Biochemist: The site on this kinesin light chain from Rotaria magnacalcarata is largely helical, mixing polar and charged side chains with hydrophobic ones. How can a nanobody cover it while replacing the hydrogen bonds those polar groups make with water?

The target sequence: MCKLMLKVGHFDQAEKLYSILLENASNNSDAVHIYHQLGWLKNDQGKYEEAVSFYKKHLRIKRKTLPGDDASLTNTYNSTAGVYENMGKYSKELEFYQKSLKISEKTMPPNHPDLTTSYNNIGLVYRKMGEYSKALSYLEKALIILRKSFPSTHPSIKNMTTGIEVKKKL

The starting nanobody: QVQLVETGGGLVQPGGSLRLSCTASGFPFRFNATTWYRQAPGKQRELVAVILGRSDIKNYTDSVRGRFTISRDNTKNMVYLQMNSLKPEDTAVYYCNVQSPTSWGQGTQVTVSS

A model of the two together, with the target as the first chain:
């Protein structure tokens, strides 16, 4: 029901249904999913303070039941950073991407695409902040890891190197 | 949990084209890497393509480069794999996957035969 309503743009009805489900949630596991959905919905509506509030409630529950470096936390950290991007609060955006990166560096196999995404996201935030040296350093890390996740003899490695040189001229 | 649904597979002749779609409820593809994998009978699941979150940075395994294109539509919250110039060795079940889910979808079967 709620997924269908979002698919056809019935956001007000979906929000109402999630609120009702939250009031009837019998345990933290049910509430965790609902908080994540409400965070996403509020961000899509442009209600950024509410979105952050719902994501923080989601994180608070998960951190009580999971290790602080549990890989499942990275999705919510990335989503929270995305809300701060929409708010133009780049220092907060960076903080949450760094939390996600710390987990990914510990929990992902070498060359995992999520590790590459973490470095790329941080590099793009530094670029928006005008920290171009730091931006380049992180973007180069992303390309090195992405290169290693595929066979090293194919042409995509050359194209990635070209992309690095273009970003350096920014 | 993230629920992933793959669609768009089918039977196609060599040289044909298919477009696979990946959807996920409550998971914004915009902020996370999305990967396509495939598994042929009797083989291990292998990486096919990746698109990074927030950017158009993409990469492909060598055997599909120039023939396959991964893309993302943030408005529809969908990721696609456009497969052109299909070959019999592309026959497999194709799966999409996202950051930190430990579960796989059902996949979508692609069969390339004359």
């Amino acid at each position: 029901m709620c997924k269908l309503m979002l698919k056809v743009g019935h956001f007000d009805q979906a929000e109402k249904l999630y609120s009702i489900l939250l009031e009837n949630a019998s345990n933290n596991s049910d509430a965790v999913h609902i908080y994540h959905q409400l965070g996403w919905l509020k961000n899509d509506q442009g209600k950024y303070e509410e979105a952050v509030s719902f994501y923080k409630k989601h994180l608070r529950i998960k951190r009580k039941t999971l290790p602080g470096d549990d890989a499942s936390l990275t999705n919510t950290y990335n989503s929270t950073a995305g809300v701060y991007e929409n708010m133009g609060k780049y220092s907060k955006e960076l903080e949450f991407y760094q939390k996600s990166l710390k987990i990914s560096e510990k929990t992902m196999p070498p060359n995992h695409p999520d590790l590459t995404t973490s470095y790329n996201n941080i590099g793009l935030v530094y670029r928006k902040m005008g920290e171009y040296s730091k931006a380049l350093s992180y973007l180069e890390k992303a390309l090195i890891i992405l290169r290693k996740s595929f066979p090293s003899t194919h042409p995509s490695i050359k194209n990635m190197t070209t992309g690095i040189e273009v970003k350096k001229k920014l | 949990q993230v629920q992933l649904v793959e669609t768009g597979g089918g039977l196609v002749q060599p040289g044909g084209s298919l477009r696979l779609s990946c959807t996920a409820s409550g998971f914004p593809f915009r902020f996370n890497a999305t990967t396509w994998y495939r598994q042929a009978p009797g083989k291990q699941r292998e990486l096919v393509a990746v698109i990074l979150g927030r950017s158009d940075i993409k990469n492909y395994t060598d055997s599909v480069r120039g023939r396959f294109t991964i893309s993302r539509d943030n408005t529809k919250n969908m990721v696609y794999l456009q497969m052109n110039s299909l070959k019999p060795e592309d026959t497999a079940v194709y799966y999409c996957n996202v950051q930190s889910p430990t579960s796989w979808g059902q996949g979508t079967q692609v069969t390339v035969s004359s």

Structural biologist: Every structure and outcome here is computed, not measured. Swaps are always in the binder, and numbering is sequential along each chain, not by an antibody scheme.

Biochemist: How does R30L+V50F+G53L+S100Y stack up against the starting design in predicted binding?

Structural biologist: Behind it. No reliable pose emerges. The binder's CDR2 Val50 originally rests against target Pro113 and Phe150, while Gly53 and CDR3 Ser100 skim the surface. Larger side chains may crowd these spots.

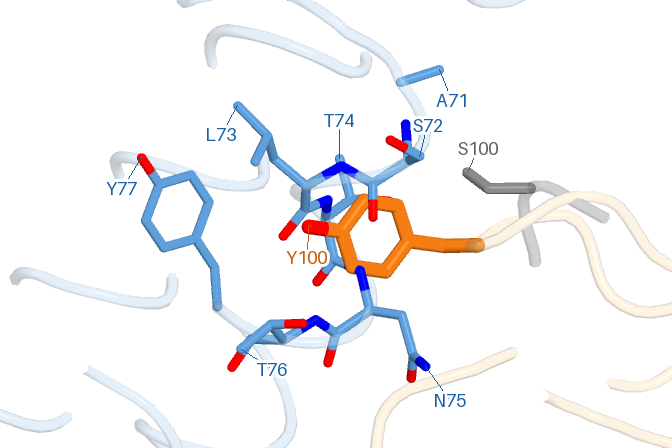
S100Y laid onto the earlier pose near target Ala71, Thr74 and Asn75, with the old side chain gray, the new orange and target residues blue. Dashes in these pictures mark polar contacts in a single prediction; the text goes by what most predictions agree on, which may be fewer bonds.

Biochemist: If I introduce L52K+S55K+Q99L, does predicted binding go down?

Structural biologist: Yes, it drops, and placement becomes uncertain. The swaps put charge where binder Leu52 meets target Thr116 and Asn120, and replace Ser55 and Gln99, which hydrogen-bond to target Asn120 and Thr74. Their effects can't be separated.

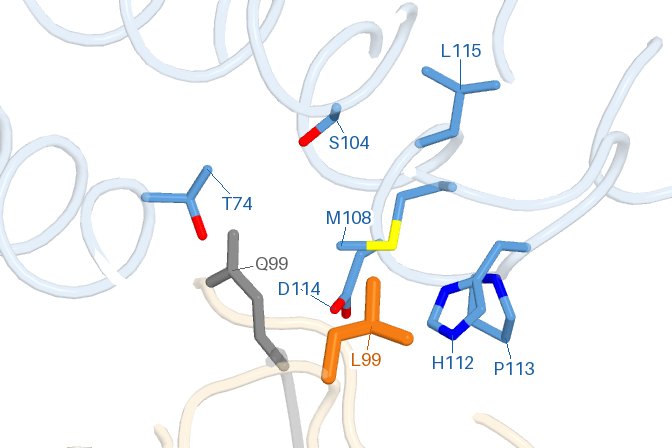
Q99L laid onto the earlier pose near target Thr74, Pro113 and Asp114.

Biochemist: Rate R54T+S55P+S100D: helps, hurts, or neutral?

Structural biologist: It hurts predicted binding, leaving no dependable pose. Binder Arg54, in CDR2, forms salt bridges with target Glu85 and Glu93 and hydrogen-bonds to Tyr97. Threonine lacks that reach and charge, and proline may distort the loop.

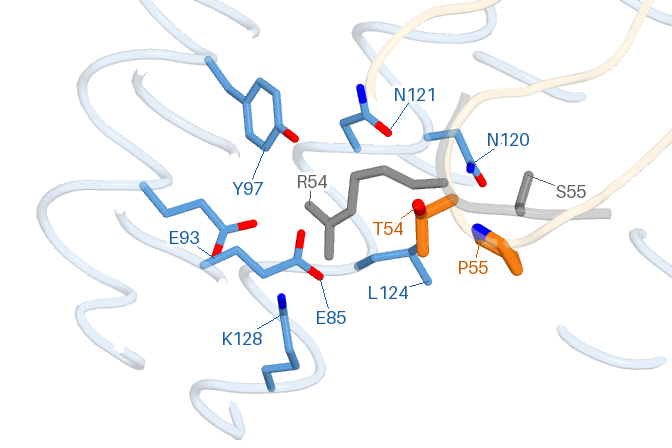
R54T+S55P with target Glu85, Glu93, Tyr97 and Asn120.

Biochemist: Briefly, how does L52S+S55M+N59M change binding?

Structural biologist: It erodes predicted binding, and the docking is unclear. Serine offers less nonpolar surface than binder Leu52, and methionines are poor substitutes for the hydrogen bonds from Ser55 and Asn59 to target Asn120 and Ser156.

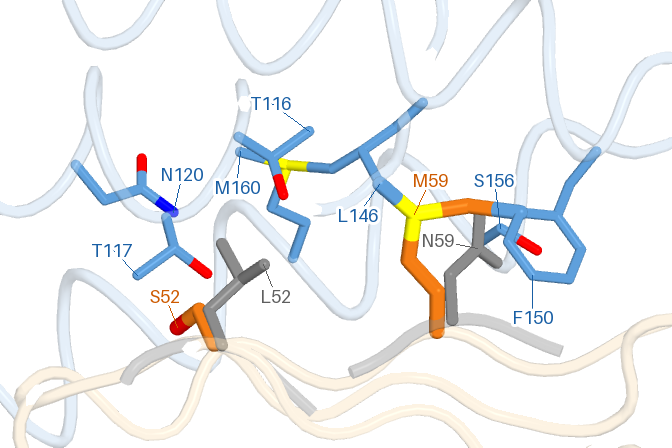
N59M+L52S with target Thr116, Asn120, Leu146 and Phe150.

Biochemist: Where does R30I+F31A+N59L+S100T stand against the running best, still the starting design?

Structural biologist: Behind it in the predictions, without a trustworthy pose. In CDR1, alanine removes the ring lying against target Gly82. Leucine might suit target Leu146 and Phe150, but it sacrifices binder Asn59's polar amide.

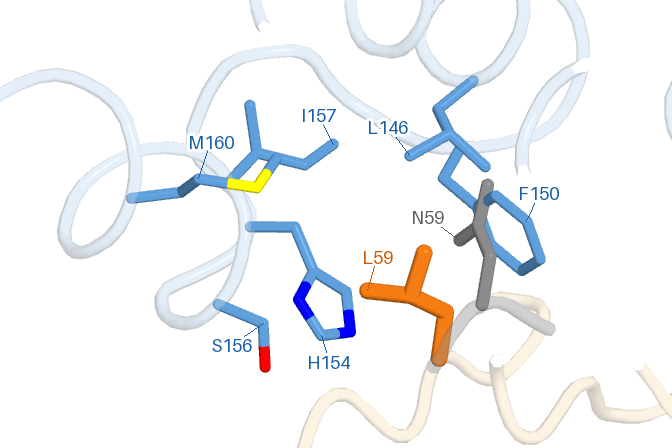
N59L with target Leu146, Phe150 and Ser156.

Biochemist: With F31L+N32Y+Q99A, does binding go down?

Structural biologist: No, predicted binding rises sharply, making this the running best. Binder Tyr32 keeps asparagine's hydrogen bond to target Asn78 and adds packing against Thr117. Leu31's backbone bonds to target Asn121, while Ala99 trades a bond to target Thr74 for contact with Pro113. Tyrosine's ring and hydroxyl plausibly suit this polar patch, but the pose also shifts, so no swap alone earns the credit.

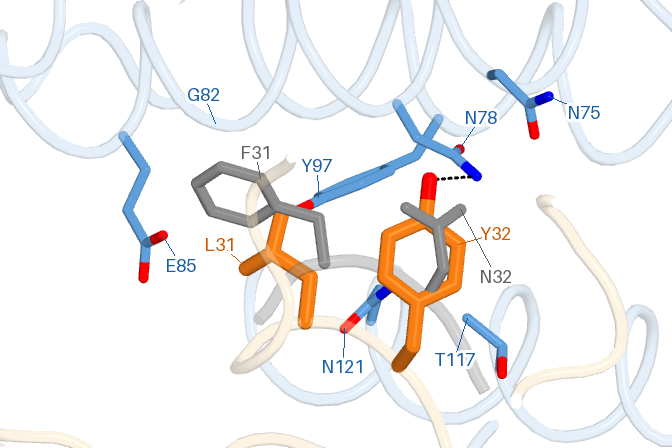
F31L+N32Y with target Asn78, Gly82, Thr117 and Asn121.

Biochemist: How would you rate L31F+L52R+R54K?

Structural biologist: It hurts badly in the predictions, with no credible pose. Lysine keeps binder Arg54's charge but loses the guanidinium group that engages target Glu85 and Glu93. Arginine at 52 adds charge at a packing position, and the restored Phe31 may not fit the shifted arrangement.

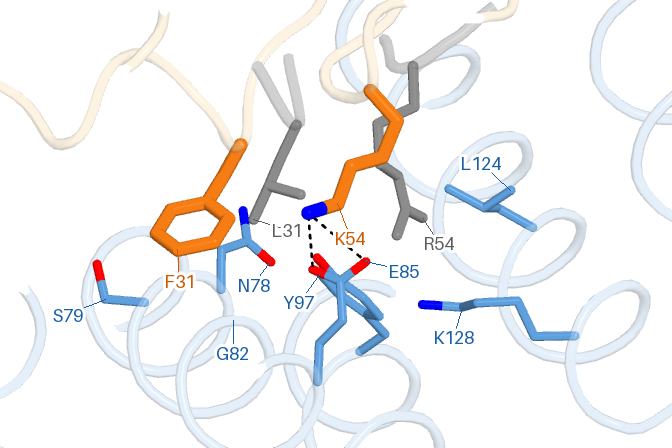
R54K+L31F with target Asn78, Glu85, Tyr97 and Leu124.

Biochemist: What does L31N+Y32G+N59W do to binding?

Structural biologist: It severely erodes predicted binding, and no pose is convincing. Glycine removes the binder side chain spanning target Asn78 and Thr117, and tryptophan may be too bulky beside target Leu146 and Phe150.

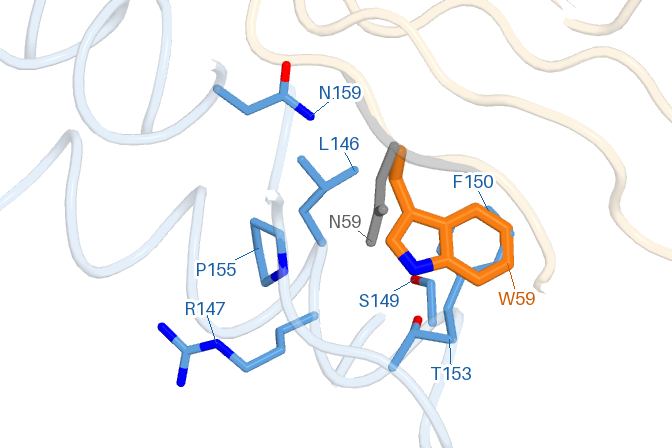
N59W laid onto the earlier pose near target Leu146, Ser149 and Phe150.

Biochemist: How does A33S+T34V+S55T compare with the running best?

Structural biologist: It is ahead in predicted binding and takes over. Binder Ala33 offers only a backbone bond to target Thr117, whereas serine's hydroxyl adds bonds to Thr116 and Thr117. Binder Ser55 by now only grazes target Asn120; threonine hydrogen-bonds to it and touches Leu124. Val34 makes no lasting contact. Small hydroxyl side chains seem to suit this polar stretch.

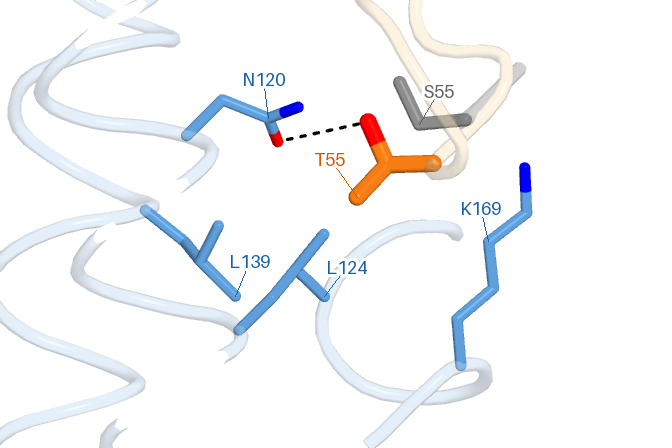
S55T with target Asn120, Leu124 and Lys169.

Biochemist: If I introduce F27E+R30F+Y32G+D56Y, does binding fall?

Structural biologist: Yes, predicted binding drops steeply, and the binder has no clear placement. It gives up Arg30, now salt-bridged to target Glu85, and Tyr32, now hydrogen-bonded to target Asn75 and Asn78. Neither replacement can supply that chemistry.

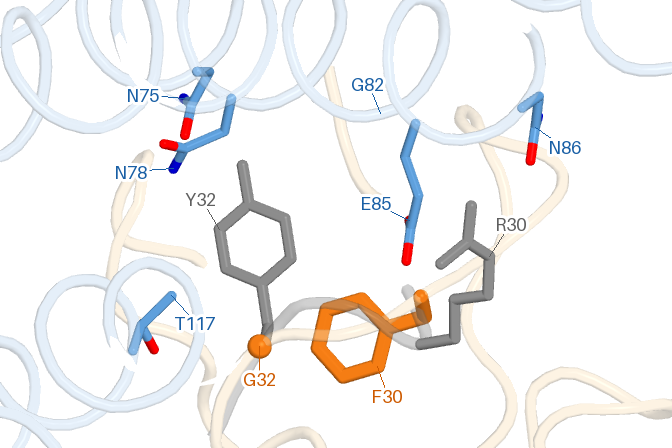
Y32G+R30F laid onto the earlier pose near target Asn75, Asn78 and Glu85.

Biochemist: Does R30S+L52D+T102Y help, hurt, or do neither?

Structural biologist: It hurts predicted binding greatly, leaving the pose unresolved. Serine cannot form the salt bridge to target Glu85. Aspartate puts charge where binder Leu52 nestles against target Thr116, Asn120 and Leu146, probably a costly place to shed water. Binder Thr102 has no stable contact to lose.

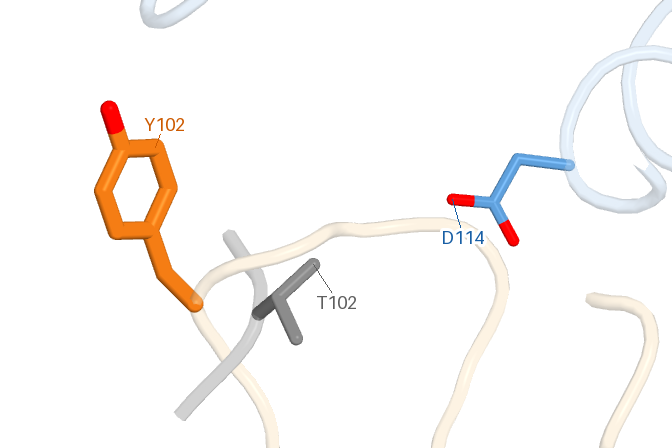
T102Y laid onto the earlier pose near target Asp114.

Biochemist: How does F29L+K58T+S100G+P101Q change binding?

Structural biologist: It boosts predicted binding and becomes the running best, though the swapped residues' contacts don't explain why. Binder Gly100 loses serine's bond to target Thr74, Gln101 only brushes target Asn75 where proline sits snugly, and positions 29 and 58 contribute little contact either way. Perhaps a more flexible CDR3 lets the rest settle: binder Val2 now meets target Asn75, and Arg54 gains bonds to target Glu93 and Tyr97.

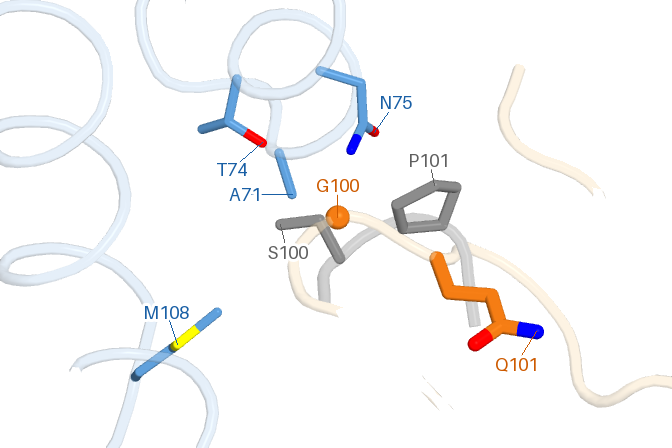
S100G+P101Q with target Ala71, Thr74, Asn75 and Met108.

Biochemist: How does P28N+Y32M+G100F+Q101E stack up against the running best?

Structural biologist: Far behind in predicted binding. Binder Phe100 makes broad new contact, including target Thr74, Met108 and Asp114, and Glu101 bonds to target Asn75. But Met32 loses tyrosine's bonds to target Asn75 and Asn78, and binder Leu31 and Ser33 lose theirs to target Asn121 and Thr116. Extra CDR3 packing apparently cannot make up for a disrupted CDR1.

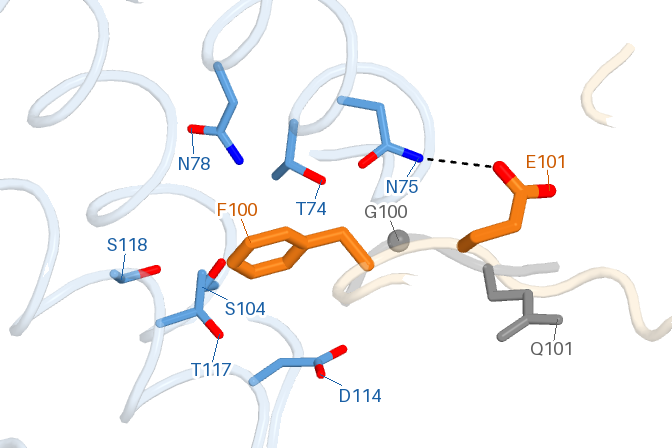
G100F+Q101E with target Thr74, Asn75, Asn78 and Asp114.

Biochemist: With F27W+P28T+Y32D+G53F, does predicted binding go down?

Structural biologist: Yes, by a lot, and the pose moves. Binder Thr28 rests against target Trp40, but neither new aromatic ring finds a steady partner. Asp32 touches target Thr117 without tyrosine's hydrogen bonds. Phe53 loses glycine's backbone bond to target Asn120, suggesting little room there.

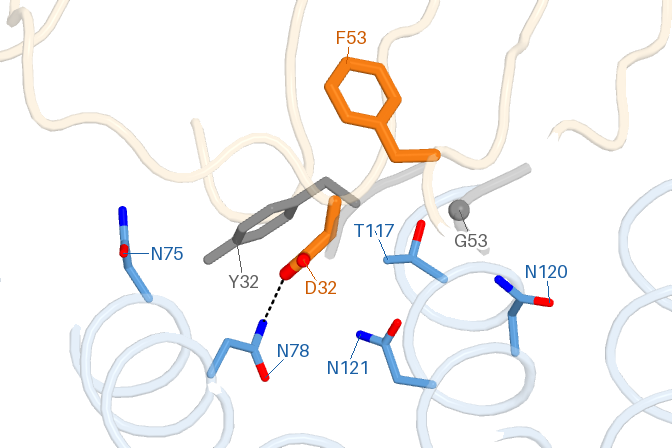
Y32D+G53F with target Asn75, Asn78, Thr117 and Asn120.

Biochemist: Rate G26L+Y32N+T58I for me.

Structural biologist: It hurts predicted binding heavily. Binder Leu26 gains contact with target Gln37, and position 58 still only grazes target Leu146. Asn32 keeps contact with target Thr117 but loses the bonds to Asn75 and Asn78. Tyrosine's reach probably matters in this pose, although no trial changes it alone.

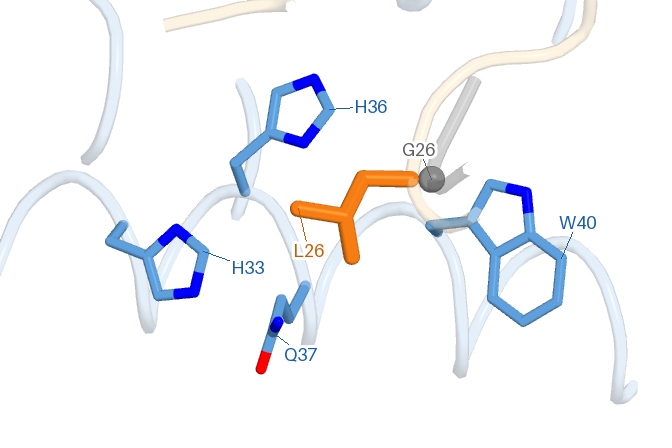
G26L with target His36, Gln37 and Trp40.

Biochemist: Which design is best overall?

Structural biologist: The one combining F31L+N32Y+Q99A, A33S+T34V+S55T and F29L+K58T+S100G+P101Q. Its interface is modelled with confidence, and its predicted binding is far better than the start's.

Its sequence: QVQLVETGGGLVQPGGSLRLSCTASGFPLRLYSVTWYRQAPGKQRELVAVILGRTDITNYTDSVRGRFTISRDNTKNMVYLQMNSLKPEDTAVYYCNVAGQTSWGQGTQVTVSS

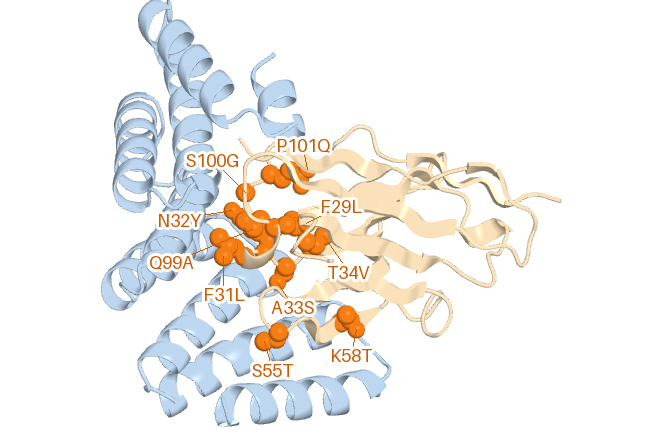
The final complex, with the target pale blue, the binder pale orange and side chains that differ from the start as orange spheres.

Biochemist: So what does this target want from a binder?

Structural biologist: The predictions favor a CDR1 with leucine at 31, tyrosine at 32 reaching target Asn75, Asn78 and Thr117, and serine at 33 bonding to target Thr116. They favor binder arginines at 30 and 54 facing target Glu85, with Arg54 also reaching Glu93. Binder Leu47, Val50 and Leu52 provide nonpolar cover around target Leu146 and Phe150, while Asn59 bonds to that leucine's backbone. Binder positions 53, 55, 99 and 100 fare best small.

They disfavor charge at binder position 52, bulk at 53 or 100, and replacing Tyr32, Asn59 or either arginine. Since the swaps always come in groups, these preferences are inferences about a combination.